Redesigning a minibinder for a Kocuria cytoplasmic protein

The target was a cytoplasmic protein from Kocuria, or possibly one domain of it.

Target sequence: MDGEQIQDYAASVAAELPSAEKDFPFGDETTVYRVAGKIFILVASPYGRPLVNLKVDPEHSVALRQTVAGIEPGWHMNKKHWISLAGSEQITEDLVTELVHESYELIVESLPRKNRPVEYRFRAD

Starting minibinder: QPFDLEEFLNSDNYEDDMDEVVLMAKILMERLESGDTRYFSREEMEARLAEAVAKLEAYAAENA

The predicted pose of the binder on its target:
């Protein structure tokens, strides 16, 4: 997928997740999606280069950055926990879906149980 | 010892609750340097950056 295709697809997946809220904290060139006030996806194009930032486990981040073209350390975010998706033929819709869900679930798991979306308040984690 | 913002921002040695504070600081620093006032005035960016830096400094002091 090219970078803009990744951005459009990732945003479509994020918008359908429980209690996801779209925001523009830095102006309309930078879109975030939040769950319970915390960012789980960032959509931005620094210097005209389309990127999507997602949270991942540190070990998974290292593996992805080593094996998937277009996966990089997170732009302006903690490089241990965040990756950037850039345009690449190795990045598929299925991979983007999986990574958006992983980012969302990591953020939800970091929340006190009472603050989680109702779909996640009583799950054993 | 005085707080070193650049060292902090490049360390990645902070918890998830600082992720957005770091993101805000980095974006505002870039926009102030380039003179990009399309979304916020220079004065507003300086005030928000000062607020972000204060939060990072307090975080660093608590976790030193």
């Amino acid at each position: 997928m090219d970078g803009e295709q990744i951005q459009d697809y990732a945003a479509s997946v994020a918008a359908e997740l429980p209690s996801a809220e779209k925001d523009f904290p830095f102006g309309d060139e930078t879109t975030v999606y939040r769950v319970a006030g915390k960012i789980f996806i960032l959509v931005a194009s620094p210097y005209g280069r389309p990127l999507v930032n997602l949270k991942v486990d540190p070990e998974h981040s290292v593996a992805l950055r080593q094996t998937v073209a277009g996966i990089e350390p997170g732009w302006h975010m903690n490089k241990k926990h965040w990756i950037s998706l850039a345009g690449s033929e190795q990045i598929t819709e299925d991979l983007v879906t999986e990574l958006v869900h992983e980012s969302y679930e990591l953020i939800v798991e970091s929340l006190p149980r009472k603050n989680r979306p109702v779909e996640y308040r009583f799950r054993a984690d | 010892q005085p707080f070193d913002l650049e060292e902090f921002l490049n360390s990645d040695n902070y918890e998830d609750d600082m992720d957005e504070v770091v993101l805000m600081a980095k974006i505002l620093m870039e926009r102030l340097e380039s003179g990009d006032t399309r979304y916020f005035s220079r004065e507003e960016m300086e005030a928000r950056l000062a607020e972000a830096v204060a939060k990072l400094e307090a975080y660093a002091a608590e976790n030193a």

All structures and binding changes described here were computed predictions, not laboratory measurements.

The first mutant combined D12E, Y14R, D19L and F40V. Binder Asp12 and Tyr14 had hydrogen-bonded to the target's Asn78–Lys80 loop, Asp19 had bonded to target Trp82, and Phe40 had rested on target Phe26. With these replacements, predicted recognition of the target deteriorated sharply. Glu12 formed a salt bridge with Lys80 and Leu19 lay against Met77 and Trp82, but Arg14 and Val40 found no steady partner. Losing the hydrogen bonds to the loop may have mattered, though no single replacement could be blamed.

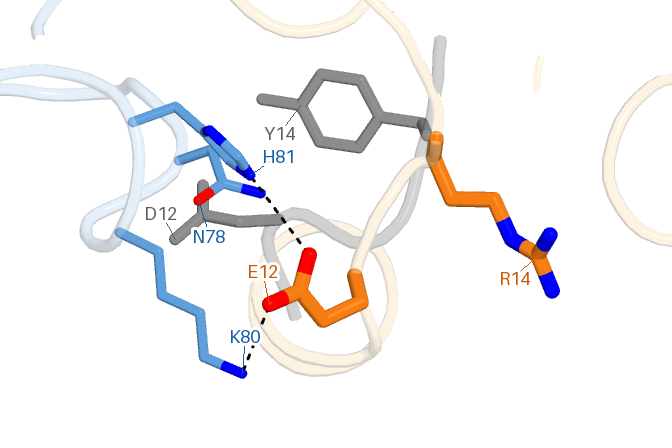
D12E and Y14R near target Asn78, Lys80 and His81, with the old binder laid onto the new pose; old side chains are gray, new ones orange and target residues blue. Dashes in these pictures mark polar contacts in a single prediction; the text counts only contacts that most of the models share.

D19W alone replaced the aspartate that hydrogen-bonded to target Trp82. This mutant was predicted to engage the target less tightly than the starting design. Trp19 touched target Lys55, Asn78, His81 and Trp82, but the bond to Trp82 disappeared, as did one between binder Asp12 and target Lys80. Added bulk apparently could not substitute for a small hydrogen-bond acceptor.

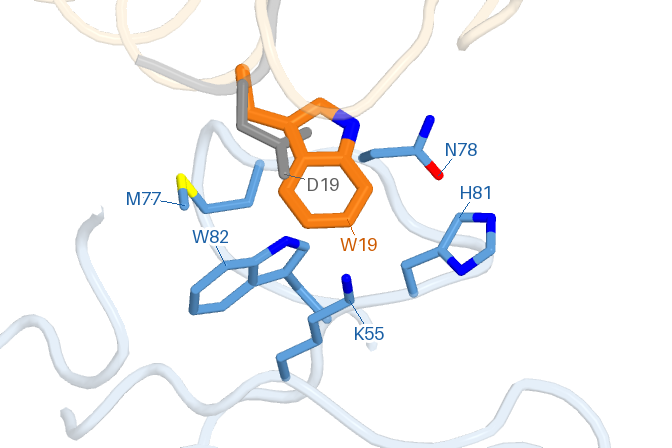
D19W with target Lys55, Met77, Asn78, His81 and Trp82.

Next came N13W, D19Y, L23K and I27Y. Binder Asn13 had only grazed target Lys80, and Asp19 had bonded to Trp82. Leu23 and Ile27 had both leaned on target Phe26, also reaching Leu42 and Trp75, respectively. Modeling suggested a large loss of affinity, and the binder could not be placed reliably. A charged lysine and bulkier rings may have fitted poorly around this hydrophobic patch.

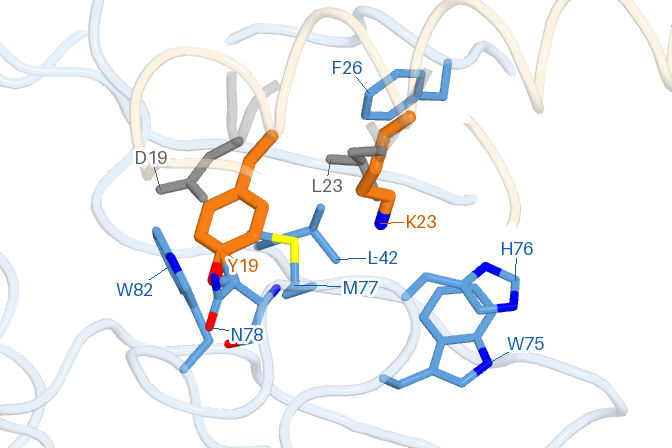
L23K and D19Y with target Phe26, Leu42, Trp75, His76, Met77, Asn78 and Trp82.

D12T changed the aspartate that lay along target Asn78, Lys79 and Lys80 and hydrogen-bonded to each. The replacement helped predicted binding and was carried forward. Thr12 kept its backbone bond to Asn78 but lost the others, while binder Asp16 gained a salt bridge to target Lys38. A small, neutral residue may have let the neighboring segment settle more favorably, since the contacts at position 12 alone did not explain the gain.

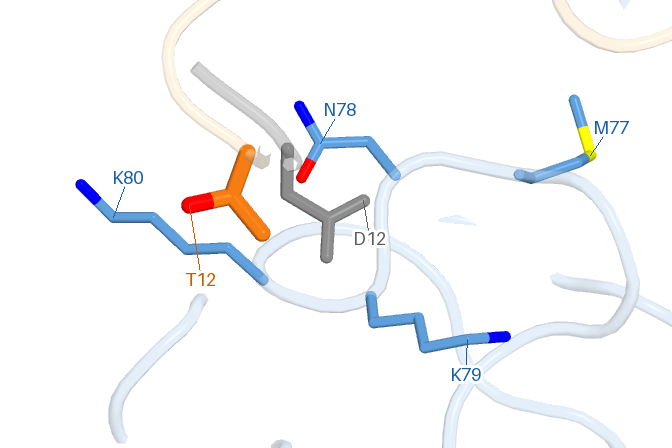
D12T with target Met77, Asn78, Lys79 and Lys80.

Another mutant carried Y14W, D16H and M24F. Binder Tyr14 had bonded to target Asn78, Asp16 had paired with target Lys38 and Lys55 and bonded to Ser110, and Met24 had touched target Phe26. Relative to the best design so far, this was a much poorer binder in the prediction. Trp14 stayed on Asn78 and Phe24 met Pro25 and Phe26, but His16 made neither salt bridge. Removing a negative charge from beside the lysines was a plausible cause.

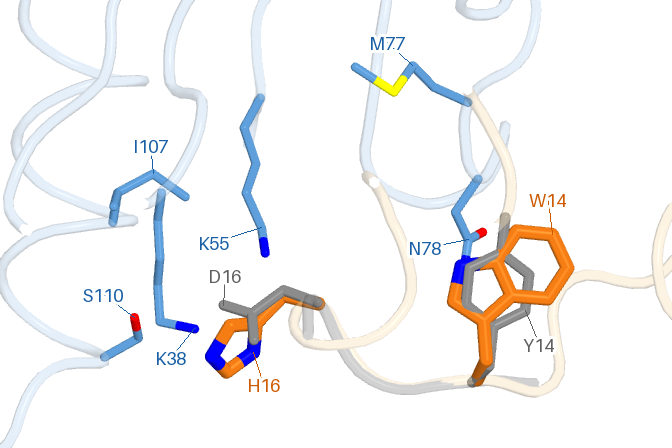
D16H and Y14W with target Lys38, Lys55, Met77, Asn78, Ile107 and Ser110.

V22D, L23S and Y39R followed. Binder Val22 had brushed target His76, Leu23 had sat against target Phe26 and Leu42, and Tyr39 had covered target Gly27 and Glu29 while bonding to Asp28. Computed recognition deteriorated greatly, leaving no trustworthy arrangement of the two proteins. Serine would offer little of leucine's hydrophobic surface, but its effect could not be separated from that of the new charges.

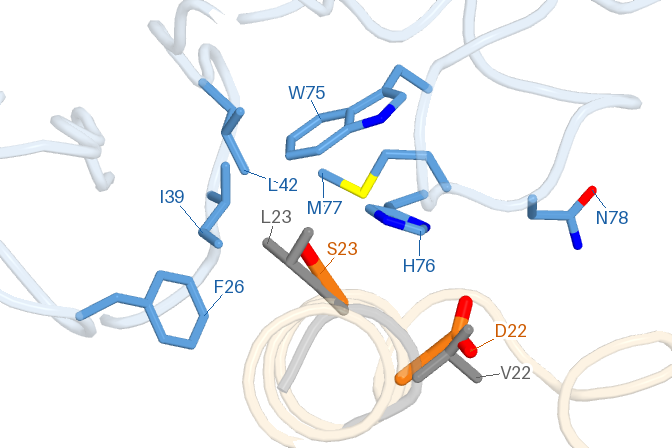
L23S and V22D with target Phe26, Ile39, Leu42, Trp75, His76, Met77 and Asn78.

M24R, K26G and M29K all fell in the binder's second helix. Met24 had touched target Phe26, Lys26 had rested on target His76, and Met29 had no steady partner. The mutant was expected to engage the target more tightly than the best design so far, and all three replacements were kept. Arg24 still lay on Phe26, while Gly26 scarcely reached His76. Binder Leu23, Ile27 and Glu30 gained contacts with target Met77, His76 and Tyr47, respectively. Removing the lysine may have made room for this closer fit, although that was not tested alone.

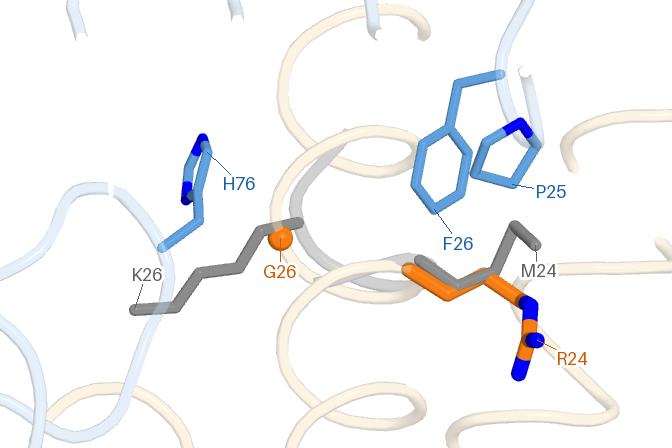
M24R and K26G with target Pro25, Phe26 and His76.

F40L exchanged the binder ring that rested on target Phe26 for a leucine. Modeling suggested that the binder lost a great deal of affinity. Leu40 made no steady contact, and the salt bridge from binder Asp16 to target Lys38 vanished, although binder Leu9 picked up contacts with target Met77 and Lys79. Like valine earlier, leucine seemed to lack the reach or flat face needed to meet Phe26.

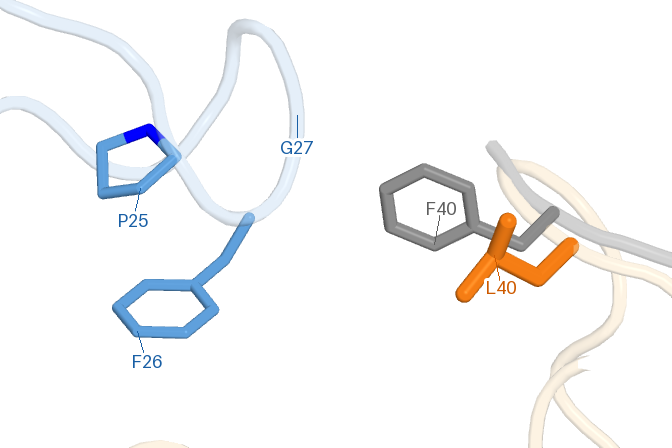
F40L with target Pro25, Phe26 and Gly27.

Q1G, E15G, D17E and E46L changed binder residues that had no steady contact with the target. Together they helped computed binding and were carried forward. The new residues stayed clear of the target too, and the only addition was binder Glu30 settling against target His76. The contacts offered little explanation, so the benefit may have come indirectly from the binder's shape or charge.

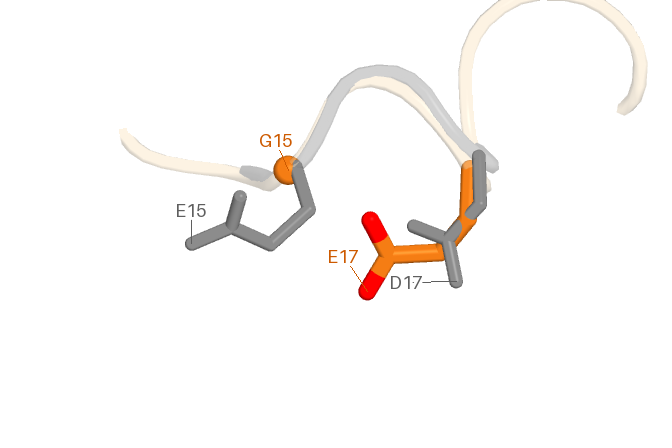
D17E and E15G, with no target residue close enough to be drawn.

Y14E replaced the tyrosine that lay against target Asn78 and bonded to its backbone. Compared with the best design so far, this made a far poorer predicted binder. Glu14 turned to a salt bridge with target Lys80 and a hydrogen bond with His81, and binder Thr12 also lost hold of Asn78. Tyrosine probably helped position this binder loop in a way that a new charge pair could not.

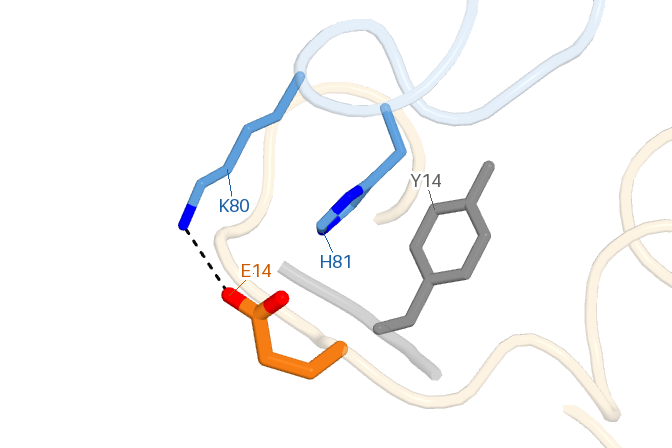
Y14E with target Lys80 and His81, with the old binder laid onto the new pose.

T12D and G26K restored two starting residues, alongside E33A and M45S. Binder Thr12 had lain along target Asn78 to Lys80 and Gly26 had grazed target His76, while Glu33 and Met45 had no steady partners. Predicted recognition deteriorated. Asp12 regained its hydrogen bonds, but Lys26 again sat near the like-charged target Lys79. Binder Asp16 lost target Lys38, Leu23 lost Met77 and Ile27 lost His76. This fitted the idea that threonine and glycine allowed better contacts elsewhere.

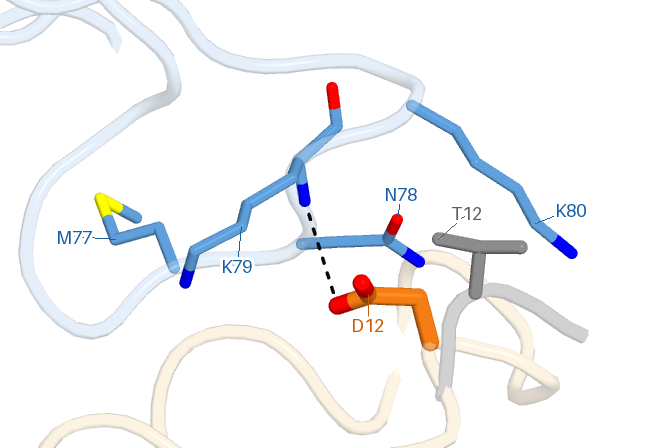
T12D with target Met77, Asn78, Lys79 and Lys80.

A further mutant combined E20D, L23N, R24H and R38Q. Binder Glu20 and Arg38 had formed salt bridges with target Arg34 and Glu29, respectively. Leu23 had nestled among target Phe26, Leu42, His76 and Met77, with Arg24 also on Phe26. The mutant was modeled as binding less tightly than the best design so far. Asp20 kept its bridge and His24 stayed on Phe26, but Gln38 hardly reached Glu29. Asn23 bonded to the His76 backbone while giving up Phe26 and Leu42. The lost charge pair and hydrophobic packing could both have contributed.

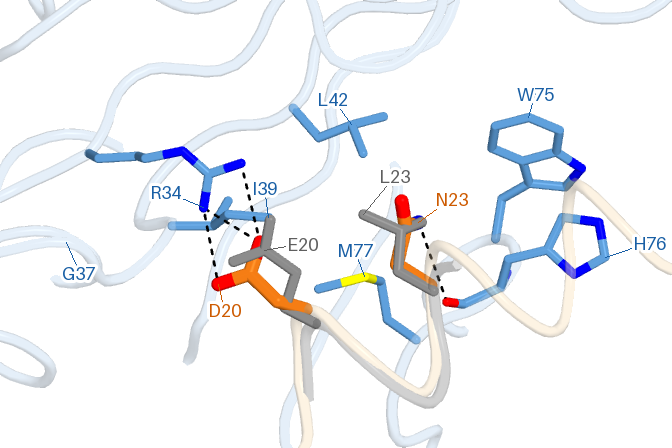
L23N and E20D with target Arg34, Gly37, Ile39, Leu42, Trp75, His76 and Met77.

Y14H, D19F, R38Y and Y39I came next. Binder Tyr14 and Asp19 had bonded to target Asn78 and Trp82, while Arg38 and Tyr39 had held the target's acidic Asp28–Glu29 stretch. Modeling suggested a steep drop in affinity and gave no dependable bound structure. Disturbing polar contacts in separate parts of the interface at once may have left too little to orient the binder.

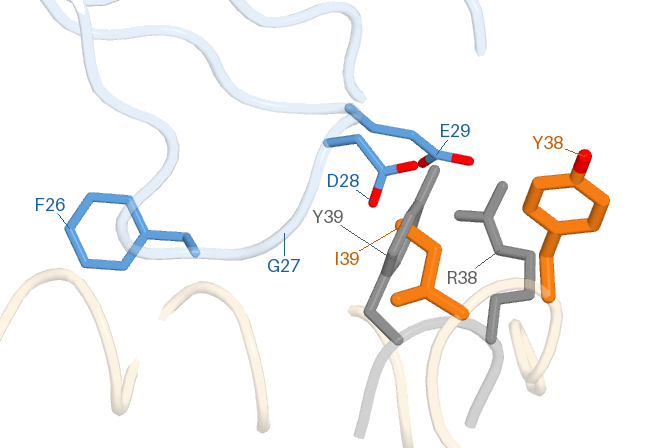
Y39I and R38Y with target Phe26, Gly27, Asp28 and Glu29.

T12D was then paired with Y39E and R48M. Binder Thr12 had contacted the target's Asn78 loop, Tyr39 had spanned target Gly27 to Glu29, and Arg48 had just brushed target Pro25. The combination hurt predicted binding. Asp12 again added hydrogen bonds and Met48 made no steady contact. Glu39 bonded to the Asp28 backbone but brought its negative charge close to Glu29. That repulsion may have added to the cost of giving up threonine.

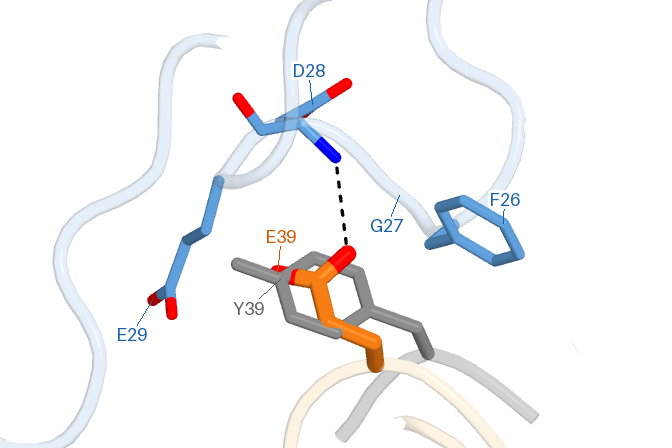
Y39E with target Phe26, Gly27, Asp28 and Glu29.

D16Y, L23H, Y39K and R48I were made together. Binder Asp16 had paired with target Lys38 and Lys55, Leu23 had filled the patch by target Phe26 and Leu42, Tyr39 had bonded to Asp28, and Arg48 had grazed Pro25. Against the best design so far, the result was a much poorer computed binder, and it sat differently on the target. Tyr16 reached target Leu106, Ile107 and Ser110, His23 added Trp75, and Lys39 paired with Asp28. These new contacts apparently did not offset the shift and the loss of Asp16's salt bridges.

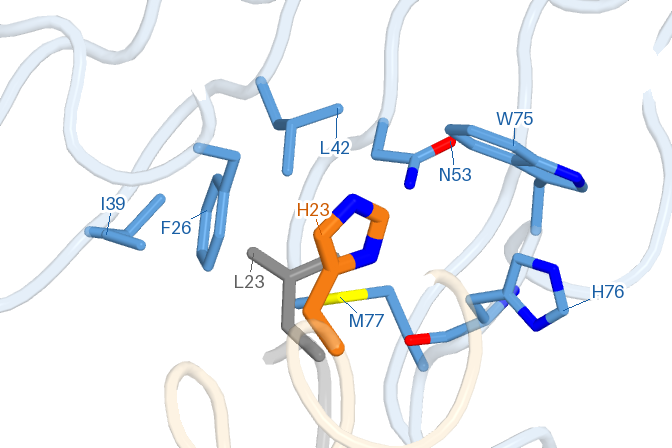
L23H with target Phe26, Ile39, Leu42, Asn53, Trp75, His76 and Met77.

Y14R, D19N, L23M and D36I made up another mutant. Binder Tyr14 had held target Asn78, Asp19 had bonded to Trp82, Leu23 had occupied the hydrophobic patch, and Asp36 had sat near the like-charged target Glu29. Recognition was predicted to deteriorate markedly. Asn19 kept the Trp82 bond, Met23 stayed in the patch and Ile36 removed the repulsion. However, Arg14 retained only a backbone bond to Asn78, and binder Thr12 lost both Asn78 and Lys80. As with Y14E, losing the tyrosine may have unsettled this loop.

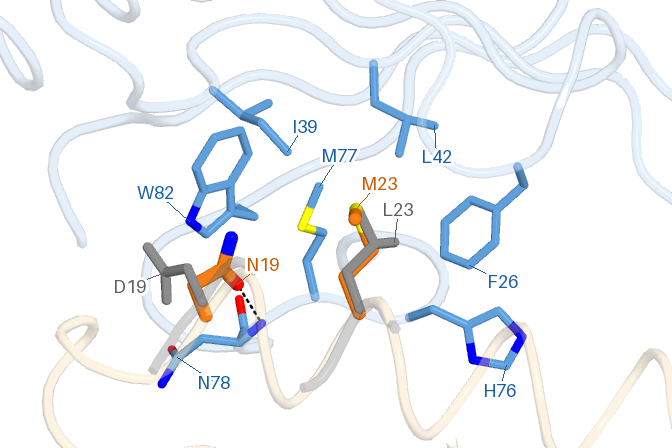
L23M and D19N with target Phe26, Ile39, Leu42, His76, Met77, Asn78 and Trp82.

The best design overall carried Q1G, D12T, E15G, D17E, M24R, K26G, M29K and E46L. It was predicted to bind far better than the starting design, with a confidently modeled interface.

Final sequence: GPFDLEEFLNSTNYGDEMDEVVLRAGILKERLESGDTRYFSREEMLARLAEAVAKLEAYAAENA

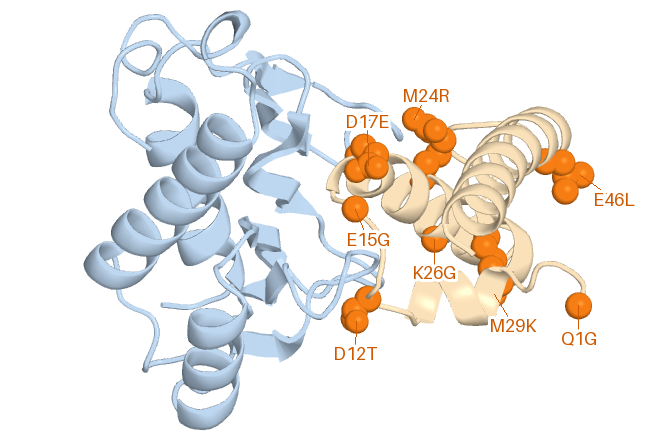
The final complex, with the target in pale blue, the binder in pale orange and side chains that differ from the start as orange spheres.

For this target, the predictions favored hydrophobic packing around its Phe26, flanked by well-placed polar contacts. Binder Leu23 and Ile27 supplied aliphatic side chains, and position 40 did best with its aromatic ring. Along the target's Asn78 loop, the binder benefited from threonine rather than aspartate at position 12 and from tyrosine at 14. Position 19 suited a small acceptor for target Trp82.

Support for the remaining positions came only from combined replacements. The favored design had acidic residues at binder positions 16 and 20, facing target Lys38, Lys55 and Arg34, with Arg38 and Tyr39 facing target Asp28 and Glu29. It also had glycine rather than lysine at position 26, near target His76 and Lys79. The predictions argued against a smaller aliphatic residue at 40, glutamate at 14 and tryptophan at 19, and more tentatively against polar residues at 23 or an acid at 39. Extra contacts were often no advantage when they came at the expense of these established ones.